Q: One arginine, held between two glycines, gives this site its character. The target is a YlxR family protein from Candidatus Stercoripulliclostridium, and the binder is a 65-residue minibinder.
Target sequence: MYTPERMCAVCRKRLPKEKLLRIAVNSDGVRVDFSGKLQGRGAYLCKDSACIDKCIKKRMLERILKTEVPSQIYETLQSVRNGQEKAE
Starting binder: MTARELINLVFKEDFPNKSDKEIDNMVDVDLVMQFEEMYGSSDLSFDELFEAAKEMAKYYIADYQ

Modelled complex:
Amino acid sequence: MYTPERMCAVCRKRLPKEKLLRIAVNSDGVRVDFSGKLQGRGAYLCKDSACIDKCIKKRMLERILKTEVPSQIYETLQSVRNGQEKAE
Amino acid sequence: MTARELINLVFKEDFPNKSDKEIDNMVDVDLVMQFEEMYGSSDLSFDELFEAAKEMAKYYIADYQ
């Protein structure tokens, strides 16, 4: 196994980075980091609907990232989850 | 000392010109979580924990170079 693993902040499962979605915080605010190259404090989530849905329902990102998170970030998570089938 | 504080010190060594706030904003949540999981109940000294944190952080630090 050569691919680096990261830990999902919701379920604590370790997965290859490419199976996880990164959310990063920097001076421009909170962003979903599709490239994996945005600078800043980041947290990872499974792309699995269970983890995304739990994160959205409980608004977990504020606790995870220790900052205010605009509702648009949760809307983006919802779109990623809904669009998973289209992107593949 | 918390795991995040220790890892921030590790990053500071490689980025001595960045402020403490800038350093804290560079340290990913999953690195802190993984360190806590692996070493949170360990009986290691500060020096041993610092070296373990350096080893765990090295690829995160390399991404900034």
């Amino acid at each position: 196994m050569y691919t680096p693993e990261r830990m999902c902040a919701v379920c604590r499962k370790r997965l290859p980075k490419e199976k996880l979605l990164r959310i990063a915080v920097n001076s421009d605010g909170v962003r979903v980091d599709f490239s994996g190259k945005l600078q800043g404090r980041g947290a990872y989530l499974c792309k699995d609907s269970a983890c995304i849905d739990k994160c959205i329902k409980k608004r977990m990102l504020e606790r995870i990232l220790k900052t205010e998170v605009p509702s648009q970030i949760y809307e983006t998570l919802q779109s990623v989850r809904n669009g998973q089938e289209k992107a593949e | 000392m918390t795991a995040r504080e220790l890892i921030n010190l590790v990053f500071k060594e490689d980025f001595p010109n960045k402020s403490d706030k800038e350093i804290d904003n560079m340290v990913d949540v999953d690195l802190v979580m993984q360190f806590e999981e692996m070493y949170g109940s360990s009986d290691l000294s500060f020096d041993e924990l610092f070296e373990a944190a350096k080893e765990m952080a090295k690829y995160y630090i390399a991404d900034y170079q």
What does that arginine meet at the outset?

A: It is the target's R41, on a strand. The binder's D24 forms a salt bridge with it, and N25 pairs with it backbone to backbone. Next door, V29 covers R41, G42 and A43. Farther along, D30 and Y60 meet the target's R6, M33 and Q34 rest against M7, and E37 pairs with R12. Every structure and every effect on binding discussed here comes from a structure prediction model's scoring of the interface, not from measurement. The starting design is the first reference, and swaps carry forward only when a round beats it.

Q: Can N8→M in helix 1 plus V29→Y in helix 3 be regarded as beneficial for engagement of the target?

A: No, the pair is predicted to be inconsequential, so the reference stays. Position 8 has no steady contact before or after. Y29 keeps V29's contacts and adds V25 and L65, with hydrogen bonds to R41 and to L65's backbone. Meanwhile D28 loses its salt bridge with R22, which may offset the gain.

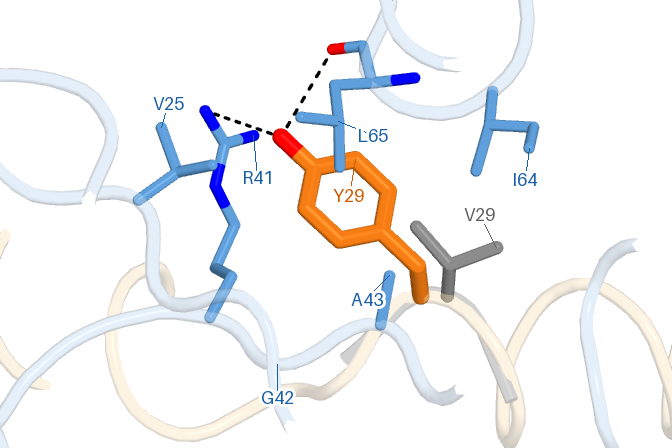
V29→Y beside the target's V25, R41, G42, A43, I64 and L65, with the old side chain gray, the new one orange and the target's residues blue. Only one of the repeated predictions is pictured each time, with dashes for its possible hydrogen bonds; some don't hold up in repeat predictions, and the text doesn't count them.

Q: Would the variant with N25→W in helix 2 and Y64→L in helix 4 be predicted to bind the target weaker than the reference, or stronger?

A: Probably neither; the prediction is roughly equal, and the reference stays. N25 holds R41 through its backbone, and W25 keeps that bond while its ring leans on N26. L64 gives up Y64's contact with Q39. Contact at Q39 is probably not worth much here.

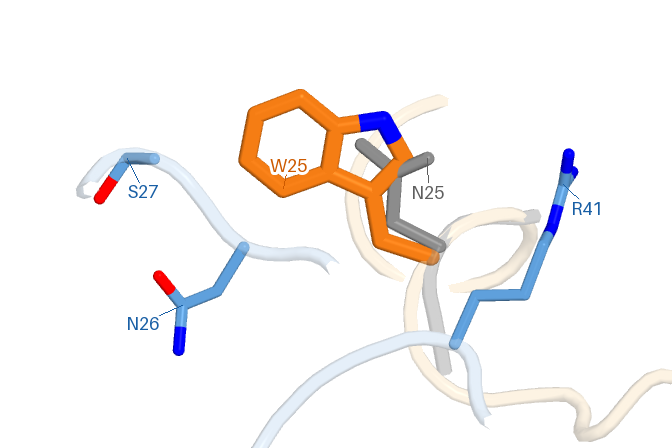
N25→W near the target's N26, S27 and R41.

Q: Is a variant with N25→V, D30→Y in helix 3 and Y60→F in helix 4 worth synthesizing if my goal is tighter predicted binding?

A: No, it is predicted to bind worse, and the reference stays. In the reference, D30 forms a salt bridge with R6 and touches Y44, while Y60 contacts R6 and hydrogen-bonds to it. With all three swaps, the model finds no placement it trusts. Y30 has no charge to offer R6 and F60 has no hydroxyl, which may both matter, but the round can't separate them from N25→V.

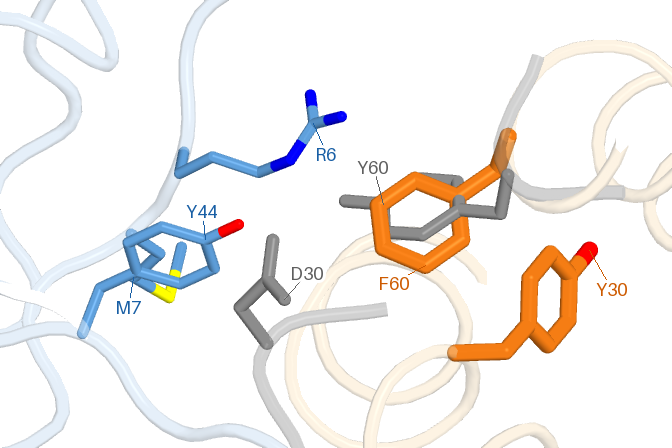
D30→Y and Y60→F, laid onto the earlier design's pose, near the target's R6, M7 and Y44.

Q: Do Q34→G and E37→Y in helix 3, with D63→N in helix 4, make this binder stickier to the target?

A: No, less sticky, by prediction; the reference stays. Q34 rests against M7, E37 pairs with R12, and D63 only grazes K17. The variant's pose is too uncertain to read new contacts. Two of the three swaps remove a negative charge facing a basic residue, a likely cost, though no single swap can be blamed.

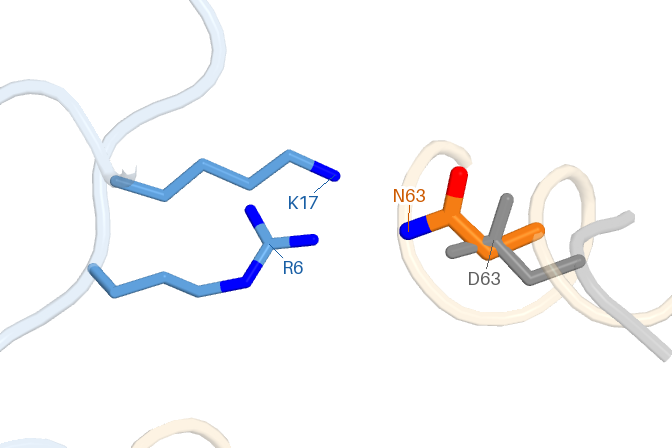
D63→N near the target's R6 and K17.

Q: Can I7→L and F11→Y, both in helix 1, be regarded as beneficial for engagement of the target?

A: No, they are predicted to be inconsequential, and the reference stays. Neither position steadily touches the target, before or after. Small shifts appear elsewhere: V29 reaches I64, D30 bonds to M7's backbone, and M33 lets go of M7. Similar side chains away from the interface would be expected to change little.

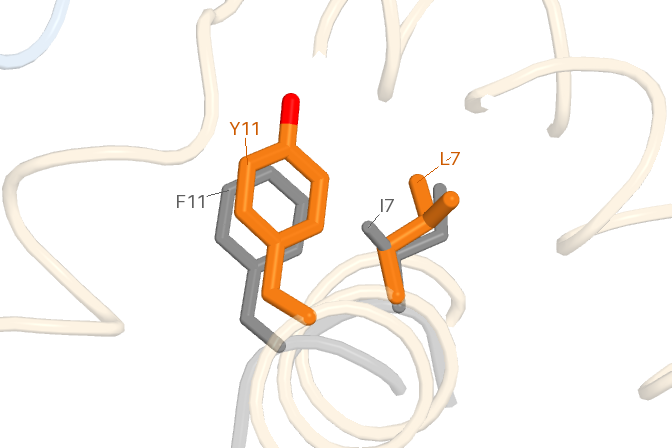
I7→L and F11→Y, with no target residue close enough to be drawn.

Q: Would the variant with V29→A, D30→N and Y60→I be predicted to bind the target weaker than the reference, or stronger?

A: Weaker, most likely, so the reference stays. V29 covers the R41 to A43 stretch, while D30 and Y60 both serve R6. Once all three change, the predicted pose is no longer dependable. A29 is smaller, N30 is uncharged and I60 can't hydrogen-bond through its side chain; any of these could contribute.

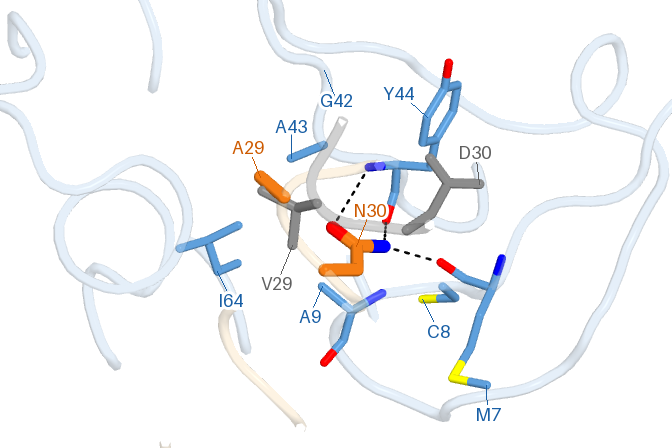
D30→N and V29→A near the target's M7, C8, A9, G42, A43, Y44 and I64.

Q: Is a variant with D24→E in helix 2, V27→D in the following loop and Y64→Q in helix 4 worth synthesizing if my goal is tighter predicted binding?

A: No, it is predicted to bind worse, and the reference stays. D24 has the salt bridge with R41, V27 just brushes R41, and Y64 lies against Q39. The new pose isn't reliable. E24 and D27 are both acids near R41, so charge alone doesn't explain the loss, and the contacts don't say which swap causes it.

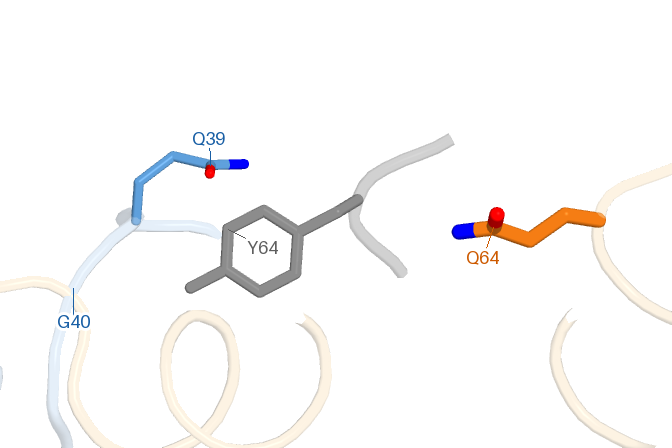
Y64→Q, laid onto the earlier design's pose, near the target's Q39 and G40.

Q: Do V29→P and M33→E, both in helix 3, make this binder stickier to the target?

A: No, less sticky, by prediction; the reference stays. V29 covers R41, G42 and A43 and bonds to G42 through its backbone; M33 touches M7, A9 and R12. The variant has no trustworthy pose. Proline lacks the backbone hydrogen that other residues can donate, and E33 puts a charge beside M7, so either swap may hurt.

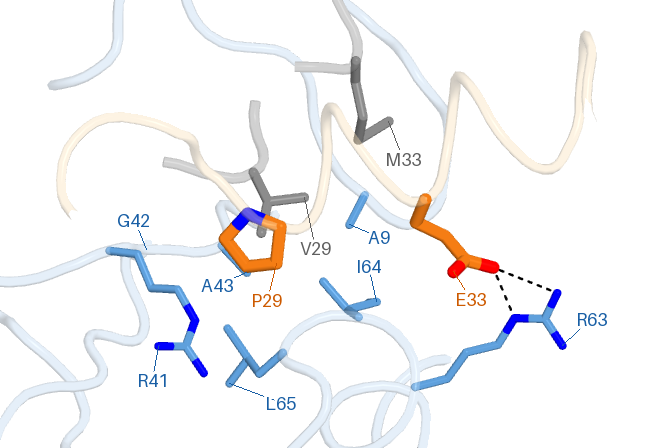
V29→P and M33→E near the target's A9, R41, G42, A43, R63, I64 and L65.

Q: Can N8→M, V29→Y and D63→E together be regarded as beneficial for engagement of the target?

A: Yes, the trio is predicted to be beneficial, by a large margin, and all three swaps enter the reference. Y29 again reaches V25 and L65. E63 now touches P4 and forms salt bridges with R6 and K17, where D63 only grazed K17. Since N8→M and V29→Y without D63→E are roughly neutral, the gain appears to depend on E63, whose longer acidic side chain probably reaches the two basic residues better.

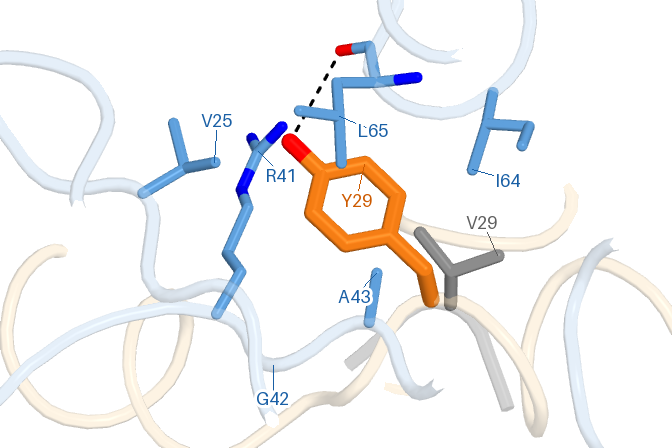
V29→Y near the target's V25, R41, G42, A43, I64 and L65.

Q: Would the variant with E37→M in helix 3 and D43→N in a loop be predicted to bind the target weaker than the reference, or stronger?

A: Stronger, most likely, and both swaps carry forward. E37 has a salt bridge with R12; M37 trades it for contact with M7 and R12. Position 43 touches nothing steadily either way. Elsewhere, N25 and Y29 gain hydrogen bonds to R41. Greasy contact with M7 may outweigh the lost charge pair, though the swaps aren't tested apart.

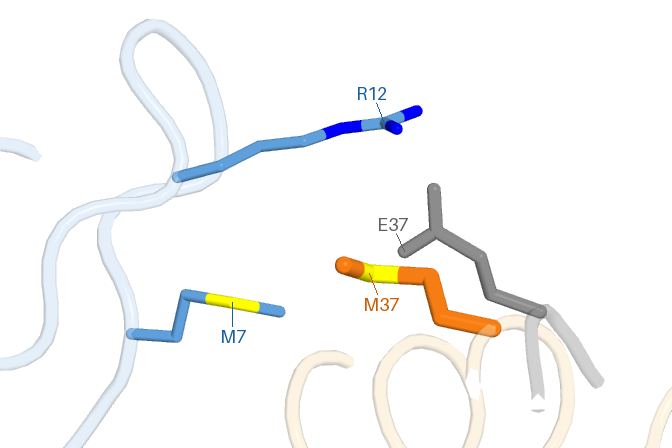
E37→M near the target's M7 and R12.

Q: Is a variant with M33→A, Y60→F and E63→M worth synthesizing if my goal is tighter predicted binding?

A: No, it is predicted to bind far worse, so the reference stays. M33 touches M7 and A9, Y60 lies on R6, and E63 bridges R6 and K17. None of the new contacts can be read with confidence. M63 can't form E63's salt bridges, a plausible large cost, but three swaps move at once.

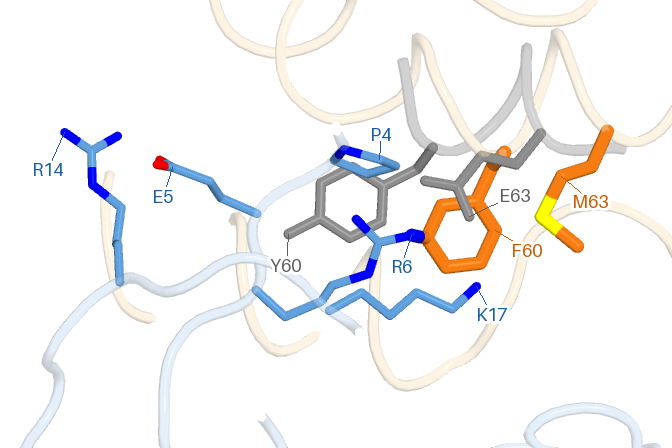
E63→M and Y60→F near the target's P4, E5, R6, R14 and K17.

Q: Do Y29→V, M37→E and E63→D make this binder stickier to the target?

A: No, much less sticky, by prediction; the reference stays. This returns three positions to their starting residues. At stake are Y29's broad contact around R41, M37's hold on M7 and R12, and E63's salt bridges. The pose becomes unreliable, so the loss can't be divided among them, but it fits the gains seen when these residues came in.

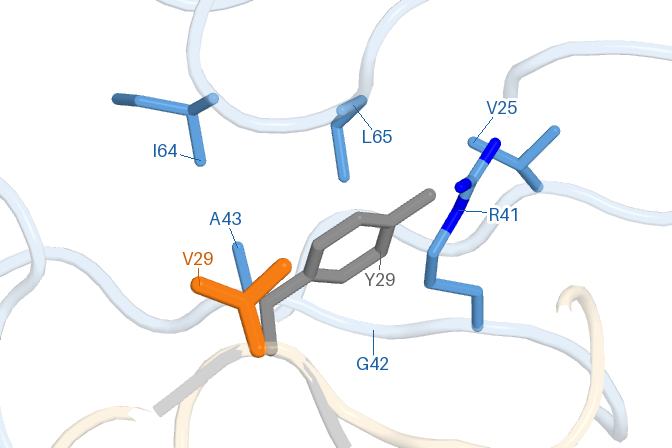
Y29→V near the target's V25, R41, G42, A43, I64 and L65.

Q: Can Y29→F with E63→D be regarded as beneficial for engagement of the target?

A: No, the pair is predicted to be strongly detrimental, and the reference stays. F29 keeps Y29's contacts with V25, R41, G42, A43 and L65, but loses the hydrogen bonds to R41 and L65's backbone. D63 keeps both salt bridges yet loses P4. The missing hydroxyl and the shorter acid may each cost something; their shares are unknown.

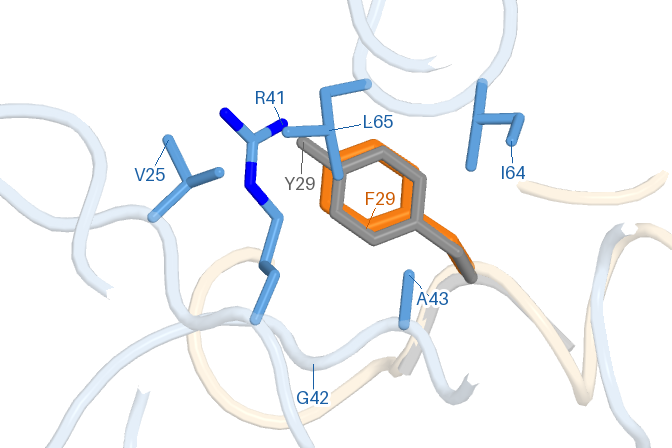
Y29→F near the target's V25, R41, G42, A43, I64 and L65.

Q: Would the variant with K21→H in helix 2 and V27→M in the loop be predicted to bind the target weaker than the reference, or stronger?

A: Far weaker, most likely, so the reference stays. K21 only grazes S27, and H21 loses even that. M27 gains a hydrogen bond to R41 through its backbone, but D24's salt bridge and N25's hydrogen bonds with R41 all disappear. Losing that grip on R41 probably explains the drop, whichever swap triggers it.

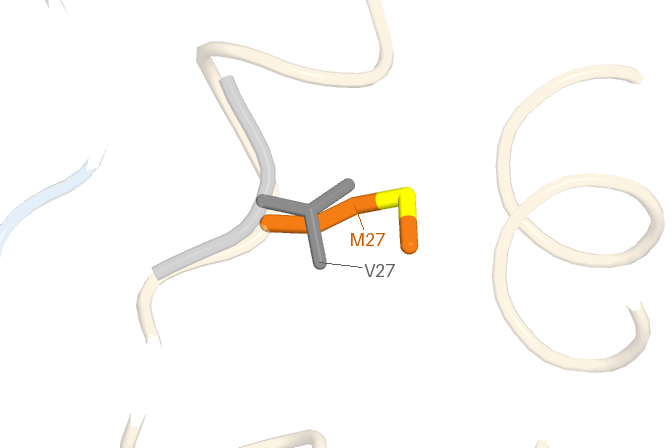
V27→M, with no target residue close enough to be drawn.

Q: Is a variant with D30→E, M37→L and E63→R worth synthesizing if my goal is tighter predicted binding?

A: No, it is predicted to bind far worse, and the reference stays. D30 pairs with R6 and bonds to M7's backbone, M37 touches M7 and R12, and E63 pairs with R6 and K17. The model settles on no clear pose. R63 would set positive charge against positive charge, a likely penalty, though the other swaps may add to it.

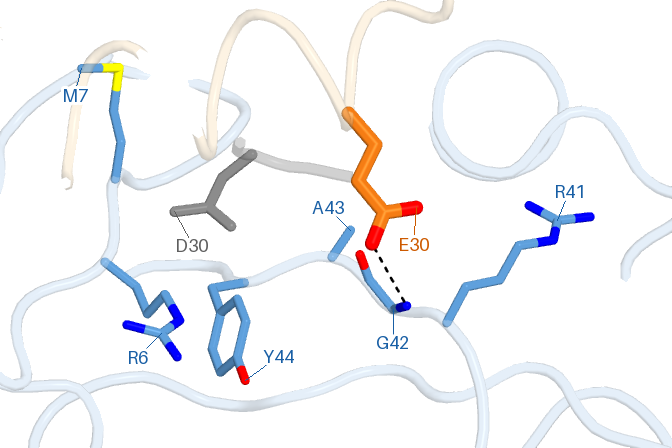
D30→E near the target's R6, M7, R41, G42, A43 and Y44.

Q: Do K21→E in helix 2 and M33→A in helix 3 make this binder stickier to the target?

A: Yes, stickier, by prediction, and both swaps join the reference. The contacts don't explain why: E21 merely grazes S27, as K21 did, A33 keeps only a faint touch on M7 where M33 met M7 and A9, and D30 loses its salt bridge with R6. The swaps come as a pair, so neither earns the credit alone.

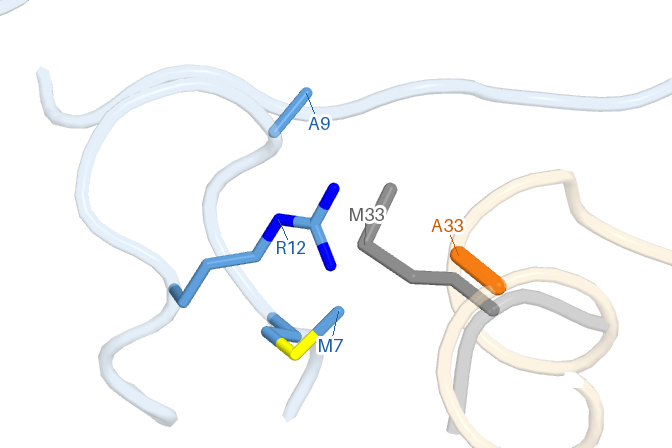
M33→A near the target's M7, A9 and R12.

Q: Which design stands as the overall best?

A: This last one, predicted to bind far better than the start. It carries N8→M, K21→E, V29→Y, M33→A, E37→M, D43→N and D63→E.
Final binder: MTARELIMLVFKEDFPNKSDEEIDNMVDYDLVAQFEMMYGSSNLSFDELFEAAKEMAKYYIAEYQ

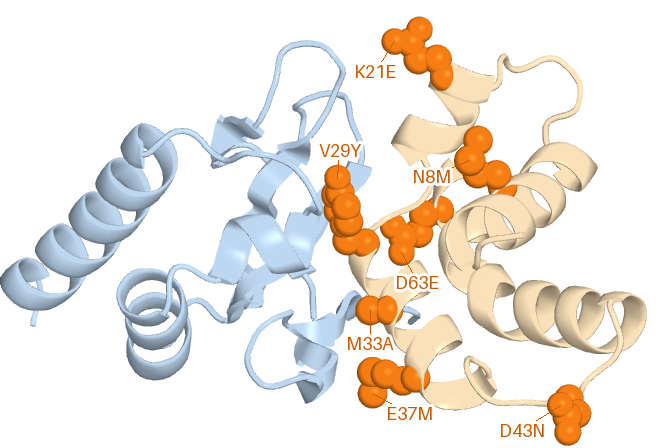
The whole final complex, target pale blue and binder pale orange, with the side chains that differ from the start as orange spheres.

Q: So what does this target want from a binder?

A: Around R41, the predictions favor keeping the aspartate at 24, a backbone bond from 25, and tyrosine at 29, which combines broad contact with hydrogen bonding. Tyrosine's benefit shows only alongside E63, and the valine, alanine, proline and phenylalanine variants at 29 all lose in company with other swaps.

At R6 and K17, they favor glutamate at 63, the best-supported single preference here. Neutral or positive residues there are best avoided, and going back to aspartate also loses, though none of these is tested alone. Keeping D30 and Y60 near R6 looks prudent, since every round that changes either one loses, again always with other swaps.

Against M7 and R12, methionine at 37 looks better than glutamate, with some doubt because D43→N came with it. Position 33 accepts alanine when paired with K21→E, while glutamate at 33 appears only in a losing pair. Positions 7 and 11, which don't touch the target, offer little to gain from similar residues.